# Editing a helical minibinder against a DUF600 family protein

The starting design is a 64-residue minibinder with two helices joined by a loop. Its target is a DUF600 family protein from Paracoccaceae, and modelling finds no reliable way to seat one on the other.

Target sequence: MSEMADLIGAIVGNHKAFEGPWVTFSLVIGFDKDGDPDNSYGYLYKPDGDFEAITAGLRTVRPAMAAYLRSVYSDGPRPLKMLIQFDRTSGRFNVQFEDKDPKCWAVTPADIYGFIESLRPKFEP

Starting design: MTDKELLEAIAETERQIKELWLARYIDGTIDKEEFQSKLFILEHKLFKLKREWKRRQNERRRNQ

Folding the sequences together gives this model.
């Protein structure tokens, strides 16, 4: 719990879009062969239903990410990607790992609209 | 924002995407991580601008 809270705090504290209105976010983090974050992308979602594209400060989130992964993976294999979703109002979160398919949670210019909506968190009020 | 200003913003964003590709693959001044991060942001900025342009064109057709 505290490892994820630290990670969410690092994500939110390191991107200017979070200084505006938002209710949820979804962030995909990809990992290199050594298990270190090497890319990120996602969205925050506003009270009016619109979005802003976001990324993480990977250098800033790396310590919290390492702590979190040790808490859930111990010394096991690292994921290819993870999806973190958070609801600011309830404090609820969801985490999903993808271990094999590099095309998981991949966006293309032709499908941006669908991708934004597919990642929109569905937390109950 | 006028139609002219919107089209100019679209063109400027497209130019910034081209510059990003040059910086990554020709000049070598940014790494893969910075390239992917900035490209994601610019592509979604472009998406929002084109969404607004499409909304304006649809409104004109509805008035036909």
């Amino acid at each position: 719990m505290s490892e994820m809270a630290d990670l969410i705090g690092a994500i939110v504290g390191n991107h200017k879009a979070f200084e505006g209105p938002w209710v949820t976010f979804s962030l995909v983090i990809g990992f290199d062969k050594d298990g270190d974050p090497d890319n990120s992308y996602g969205y925050l979602y506003k009270p009016d239903g619109d979005f802003e594209a976001i990324t993480a400060g990977l250098r800033t989130v790396r310590p919290a990410m390492a702590a979190y992964l040790r808490s859930v993976y111990s010394d096991g294999p690292r994921p290819l990607k993870m999806l973190i979703q958070f609801d600011r109002t309830s404090g609820r979160f969801n985490v999903q790992f993808e271990d094999k398919d590099p095309k998981c949670w991949a966006v293309t210019p032709a499908d941006i609209y669908g991708f934004i909506e597919s990642l929109r968190p569905k937390f109950e009020p | 924002m006028t139609d002219k200003e919107l089209l100019e913003a679209i063109a400027e964003t497209e130019r910034q995407i081209k510059e990003l590709w040059l910086a990554r693959y020709i000049d070598g001044t940014i790494d893969k991580e910075e390239f992917q991060s900035k490209l994601f942001i610019l592509e979604h900025k472009l998406f929002k601008l084109k969404r607004e342009w499409k909304r304006r064109q649809n409104e004109r057709r509805r008035n036909q």

All structures here, and every verdict on whether an edit helps binding, are computed rather than measured. Each mutant is compared with the parent sequence, the best design so far. Edited positions always belong to the binder.

## Mutant 1

Phe40 to Ile with Glu43 to Met is predicted to make the binder inferior to the parent sequence. The edits trade an aromatic ring and a charge on the second helix for flexible or branched hydrophobic groups. Neither design docks convincingly, so no contacts explain the drop. Both edits are discarded.

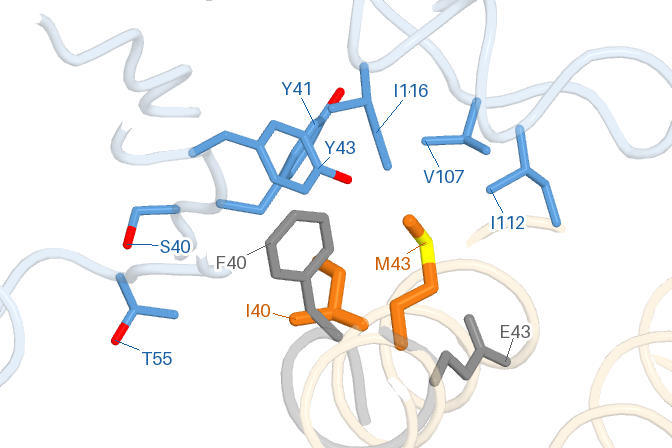
Phe40 to Ile and Glu43 to Met near target Tyr41, Tyr43 and Ile112, with old side chains gray, new ones orange and target residues blue. Only one of the repeated predictions is pictured each time, with dashes for its possible hydrogen bonds; the description keeps to bonds found in a majority of the models.

## Mutant 2

Arg15 to Lys, Ile26 to Phe, Gln36 to His and Asn63 to Arg are expected to make binding neither tighter nor looser. Spread over both helices, they leave the placement uncertain, and none is kept.

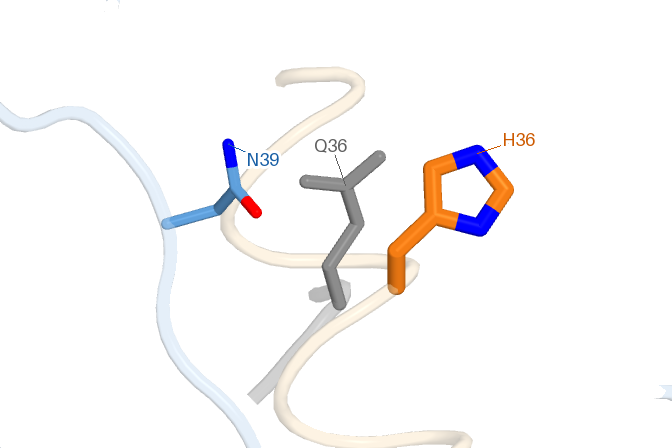
Gln36 to His beside target Asn39.

## Mutant 3

If the binder takes on Leu39 to Lys and His44 to Thr, its predicted engagement is impaired. The second helix gains a positive charge and swaps a ring for a small polar group, but there is still no dependable pose to interpret. The parent sequence stays.

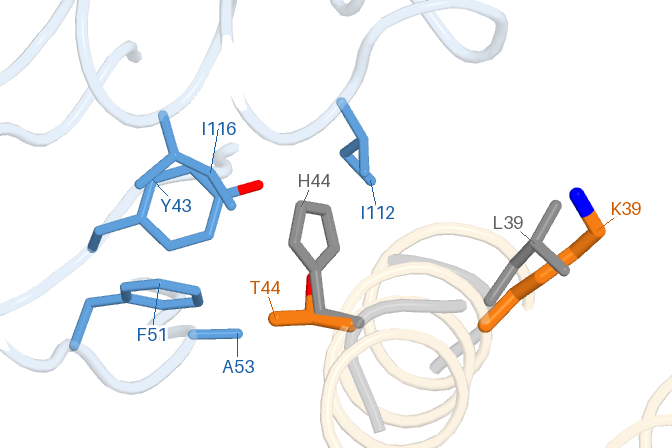
His44 to Thr and Leu39 to Lys with target Tyr43, Phe51, Ala53 and Ile112.

## Mutant 4

Gln36 to Ser leaves modelled binding on par with the parent sequence. Shortening this polar side chain is not enough to settle the binder on the target, and the edit is set aside.

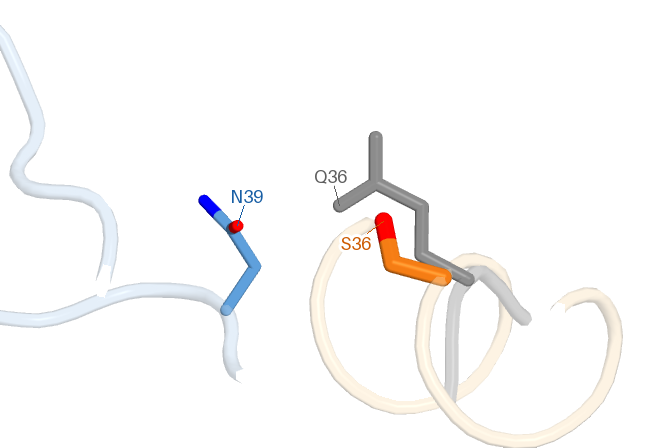
Gln36 to Ser next to target Asn39.

## Mutant 5

Gln36 to Ser, Phe40 to Ile, His44 to Thr and Phe47 to Tyr together give a tighter predicted binder, which becomes the parent sequence.

A clear pose emerges, with the second helix across the target's strands. Binder Ile40 rests on target Tyr41, Tyr43 and Ala53. Binder Thr44 hydrogen-bonds to target Tyr43 and packs against it, Phe51 and Ala53. Binder Tyr47 lies against target Phe51, Ile112 and Tyr113, while binder Ser36 grazes target Asn39, Ser40 and Tyr41.

Compact side chains at 40 and 44 may let the helix approach this aromatic surface closely. No single edit can claim the gain, though: three have already appeared in neutral or losing mutants, and Tyr47 is not tested alone.

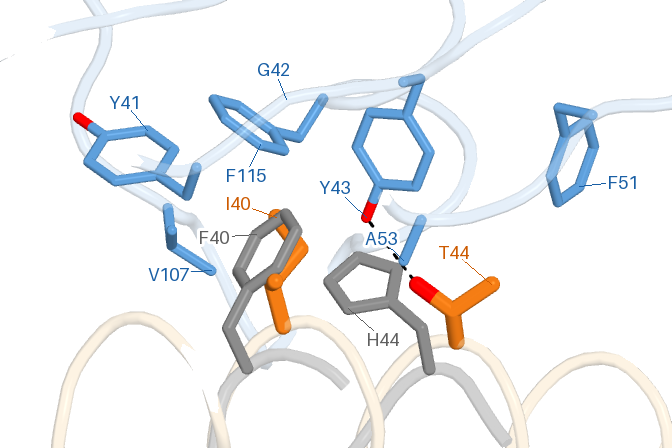
Phe40 to Ile and His44 to Thr with target Tyr41, Tyr43, Phe51 and Ala53.

## Mutant 6

With Ile30 to Val and Leu39 to Lys, engagement is expected to be enhanced, and both edits carry forward. Loop position 30 makes no lasting target contact either way. Binder Lys39, unlike the leucine, brushes target Val107 and Pro109, and binder Ser36 now packs against target Asn39. Lysine may suit this edge because its carbon chain can touch hydrophobic groups while its charge stays in water.

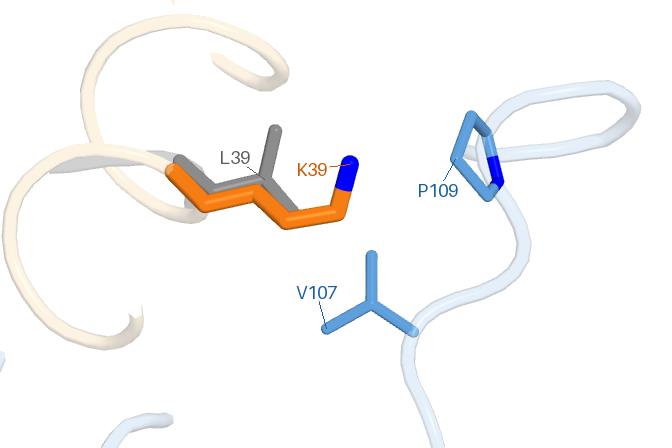
Leu39 to Lys beside target Val107 and Pro109.

## Mutant 7

Glu43 to Gly makes the binder inferior to the parent sequence in predicted binding, and is dropped. The glutamate packs against target Pro109 and Ile112, whereas glycine only skims Ile112. Binder Trp21 picks up Pro109, but binder Glu33 loses its backbone hydrogen bond to target Asp38, and binder Thr44 leaves target Ala53. Glycine probably both removes useful packing and loosens the helix.

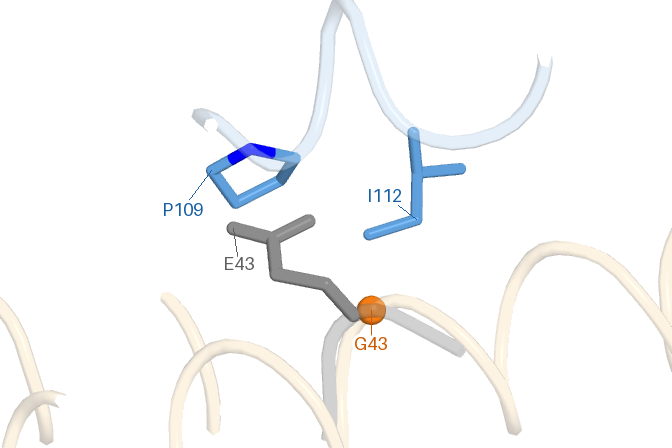
Glu43 to Gly with target Pro109 and Ile112.

## Mutant 8

Glu33 to Tyr yields a far looser predicted binder and is rejected. Near the start of the second helix, the glutamate forms a backbone-to-backbone hydrogen bond with target Asp38 and packs on target Leu58. With tyrosine, the binder cannot be placed reliably. Any such substitution retains the backbone atoms, so the side chain's fit presumably matters for this close approach.

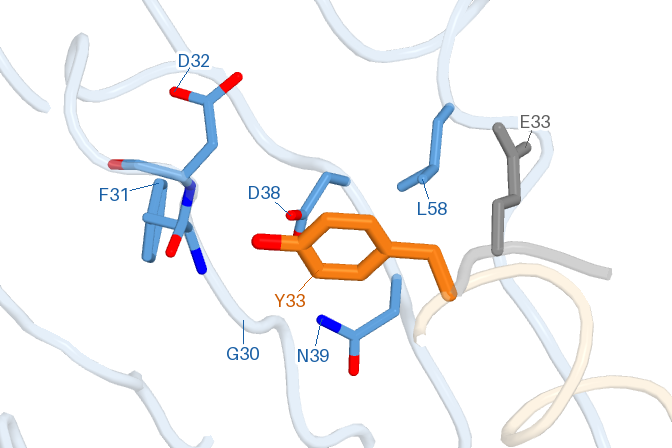
Glu33 to Tyr laid onto the parent's pose, near target Asp38, Asn39 and Leu58.

## Mutant 9

Adopting Glu33 to Ile, Ile41 to Ala, Thr44 to Ile and Arg51 to Lys severely impairs modelled engagement, so the parent sequence stands. The defined pose disappears. Binder Ile44 lacks the hydroxyl that suits target Tyr43, and the edits also alter the side chains touching target Leu58, Ala53 and Asp50. The blame cannot be divided.

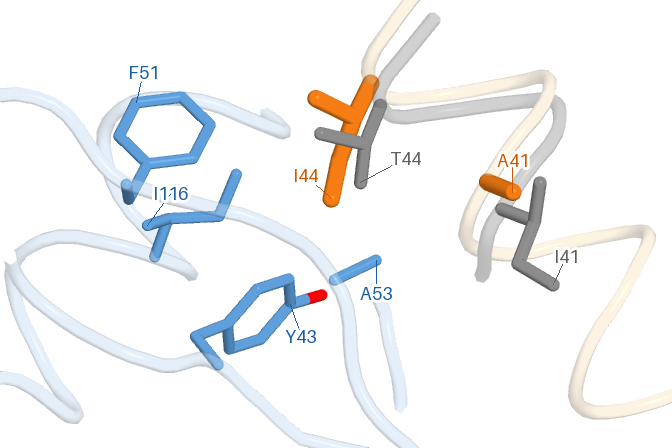
Thr44 to Ile and Ile41 to Ala with target Tyr43, Phe51 and Ala53.

## Mutant 10

Ile41 to His is computed to make the binder superior to the parent sequence, which it replaces. Both side chains make only glancing contact with target Ala53, so contacts do not explain the gain. A more polar residue may simply suit the rim of the interface.

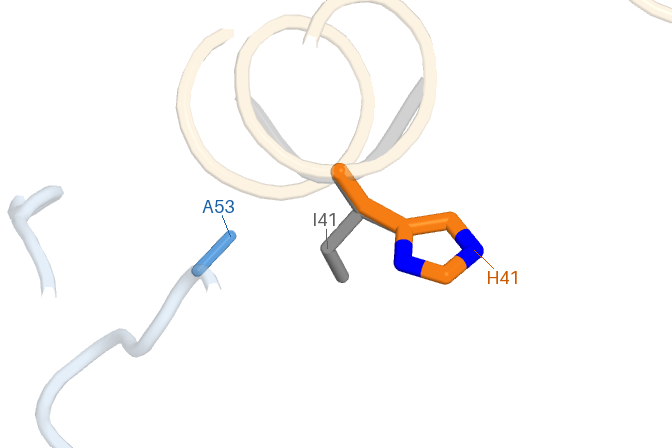
Ile41 to His beside target Ala53.

## Mutant 11

Ile40 to Lys, Glu43 to Ala, Tyr47 to Gln and Arg51 to Asn are expected to loosen binding greatly, and are discarded. No trustworthy pose remains. The set puts a charge where isoleucine meets target Tyr41 and Tyr43, trims the side chains touching target Ile112, and removes the salt-bridge partner of target Asp50. Any of these could contribute.

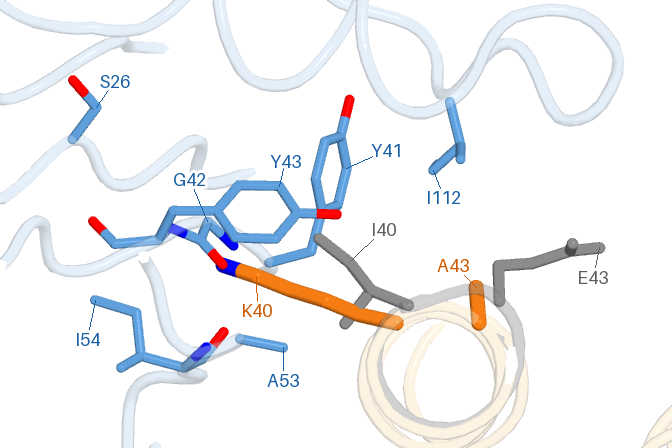
Ile40 to Lys and Glu43 to Ala laid onto the parent's pose, with target Tyr41, Tyr43, Ala53 and Ile112.

## Mutant 12

If the binder takes on Lys48 to Arg, predicted engagement is impaired, so lysine stays. Both residues pack on target Phe51 and hydrogen-bond to its backbone. Arginine adds a salt bridge to target Asp50, but binder Arg51 loses its own bridge to that residue, and binder Thr44 loses contact with target Ala53. The two arginines seem to compete for one partner.

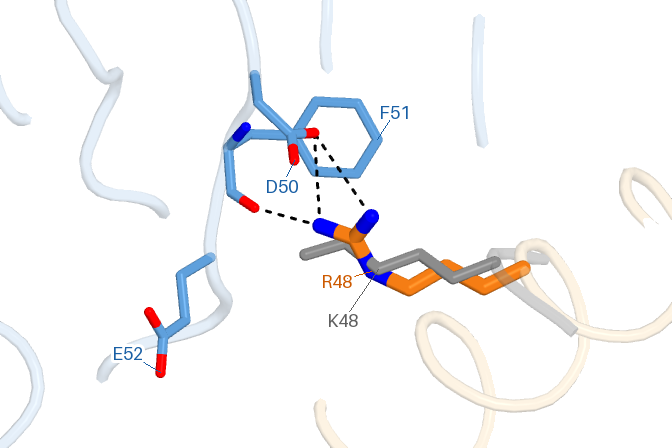
Lys48 to Arg with target Asp50, Phe51 and Glu52.

## Mutant 13

Lys39 to Pro with Ile40 to Tyr leaves the binder far inferior in modelled binding, and neither is retained. The parent's lysine packs on target Val107 and its isoleucine on target Tyr41, Tyr43 and Ala53, but the mutant has no settled placement. Proline may disrupt the helix, and tyrosine may crowd the isoleucine's site.

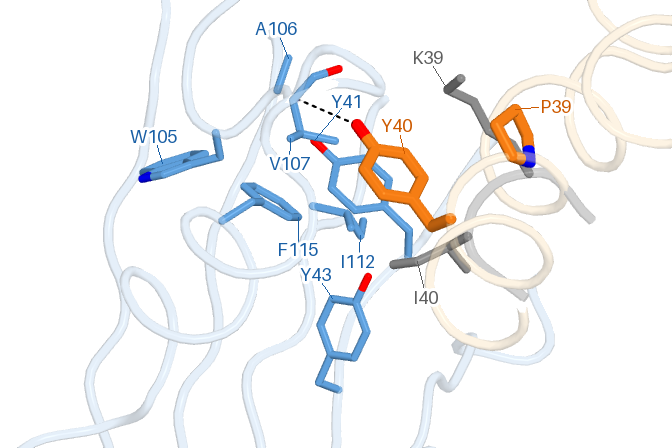
Ile40 to Tyr and Lys39 to Pro with target Tyr41, Tyr43 and Val107.

## Mutant 14

Lys48 to Asp gives a much looser predicted binder with no credible pose, and is rejected. Aspartate is short and cannot donate lysine's hydrogen bond to the backbone of target Phe51. Its negative charge is probably also repelled by the flanking target Asp50 and Glu52.

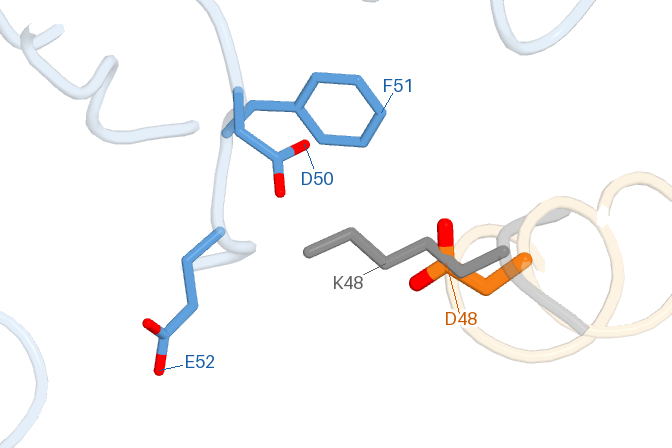
Lys48 to Asp with target Asp50, Phe51 and Glu52.

## Mutant 15

With Glu33 to Asp, Ser36 to Arg, His41 to Gln and Arg51 to Gln, expected engagement falls sharply, and the parent sequence remains. The docking becomes uncertain. Aspartate may be too short to reach target Leu58, arginine may be too large where serine hydrogen-bonds to target Asn39, and glutamine at 51 cannot form a salt bridge with target Asp50. These effects are not separated.

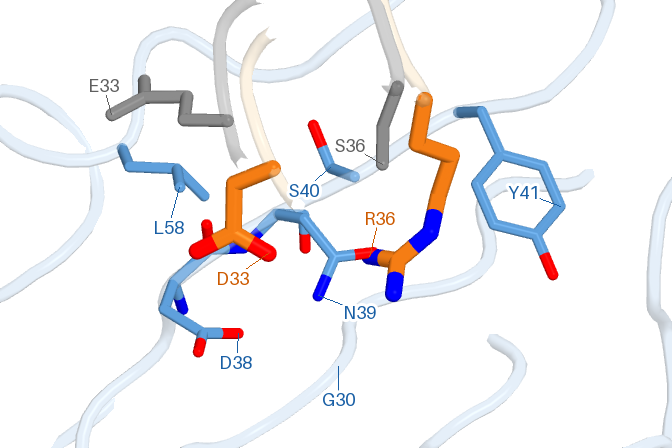
Glu33 to Asp and Ser36 to Arg laid onto the parent's pose, with target Asp38, Asn39 and Leu58.

## Mutant 16

Trp21 to Tyr with Leu22 to Lys is predicted to make the binder superior, giving a new parent sequence. These first-helix positions have no persistent target contact before or after, so the interface offers no explanation. Lower hydrophobicity might benefit the binder itself.

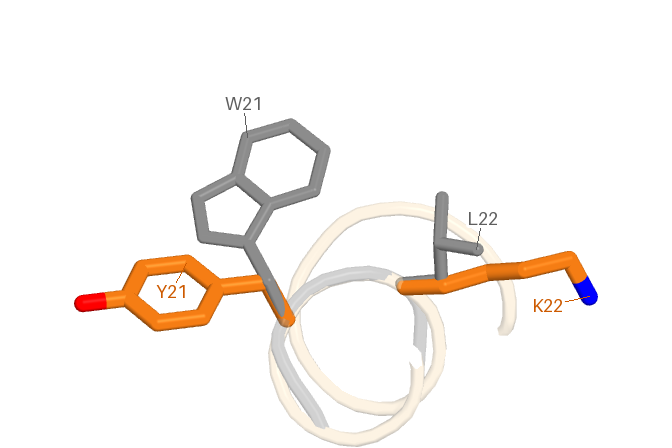
Trp21 to Tyr and Leu22 to Lys, with no target residue close enough to draw.

## Mutant 17

Ser36 to Asn with Lys39 to Trp makes a far looser binder in the modelling, and is not kept. Yet binder Asn36 adds a hydrogen bond to target Asn39, and binder Trp39 reaches beyond target Val107 to Thr108, Pro109 and Ile112. Binder Lys48 also gains a salt bridge to target Asp50, while binder Glu43 loses target Ile112. Tryptophan may displace that neighbour, but the contacts hardly account for so large a fall.

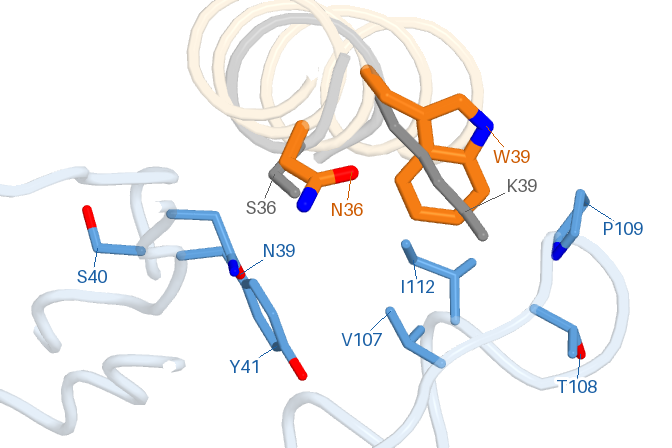
Lys39 to Trp and Ser36 to Asn with target Asn39, Val107, Pro109 and Ile112.

## Mutant 18

Taking on Glu33 to Met, Glu43 to Tyr, Thr44 to Trp and Tyr47 to Val badly impairs predicted engagement, and all four are discarded. The binder again lacks a reliable pose. Large rings at 43 and 44 may crowd the interface, valine probably cannot span target Phe51, Ile112 and Tyr113, and the glutamate beside target Leu58 is gone.

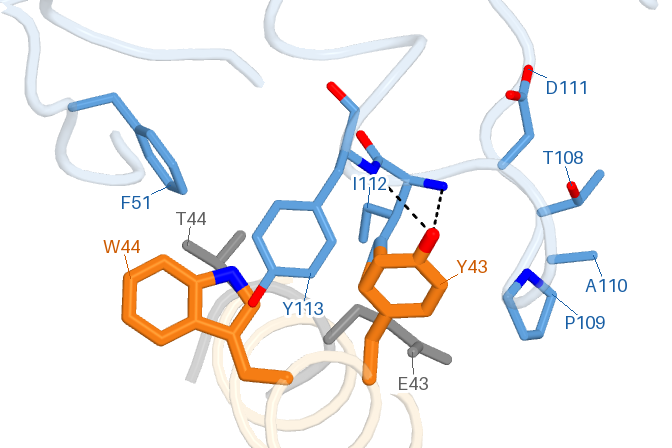
Glu43 to Tyr and Thr44 to Trp with target Phe51, Pro109, Ile112 and Tyr113.

## What this target wants from a binder

Mutant 16 is the best overall, with a confidently modelled interface and far better predicted binding than the start. It carries the edits of mutants 5, 6, 10 and 16.

Final design: MTDKELLEAIAETERQIKELYKARYIDGTVDKEEFSSKKIHLETKLYKLKREWKRRQNERRRNQ

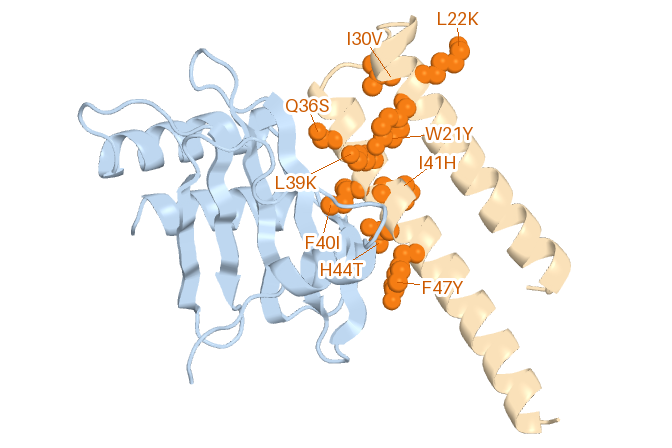
The final complex, with the target pale blue, the binder pale orange and side chains that differ from the start as orange spheres.

The predictions favor one helix laid across the target's aromatic strand surface. At its centre, the binder uses a branched hydrophobic Ile40 on target Tyr41, Tyr43 and Ala53, a small hydrogen-bonding Thr44 at target Tyr43, and an aromatic Tyr47 against target Phe51, Ile112 and Tyr113. These arrive together, so their individual worth is uncertain. Alongside, the long side chains of binder Lys39 and Glu43 cover target Val107, Pro109 and Ile112, and histidine is preferred to isoleucine at binder position 41.

At one end, binder Lys32 forms a salt bridge with target Asp38, binder Glu33 meets that residue's backbone and target Leu58, and the small binder Ser36 fits against target Asn39. At the other, positive charges suit an acidic stretch: binder Lys48 holds the backbone of target Phe51 and pairs with target Glu52, leaving target Asp50 to binder Arg51.

Single edits argue against tyrosine at binder position 33, glycine at 43, and aspartate or arginine at 48. Combined edits suggest, less firmly, avoiding proline in this helix, extra bulk at 36, 39, 40 and 44, and loss of the ring at 47. More contacts do not by themselves mean better predicted binding.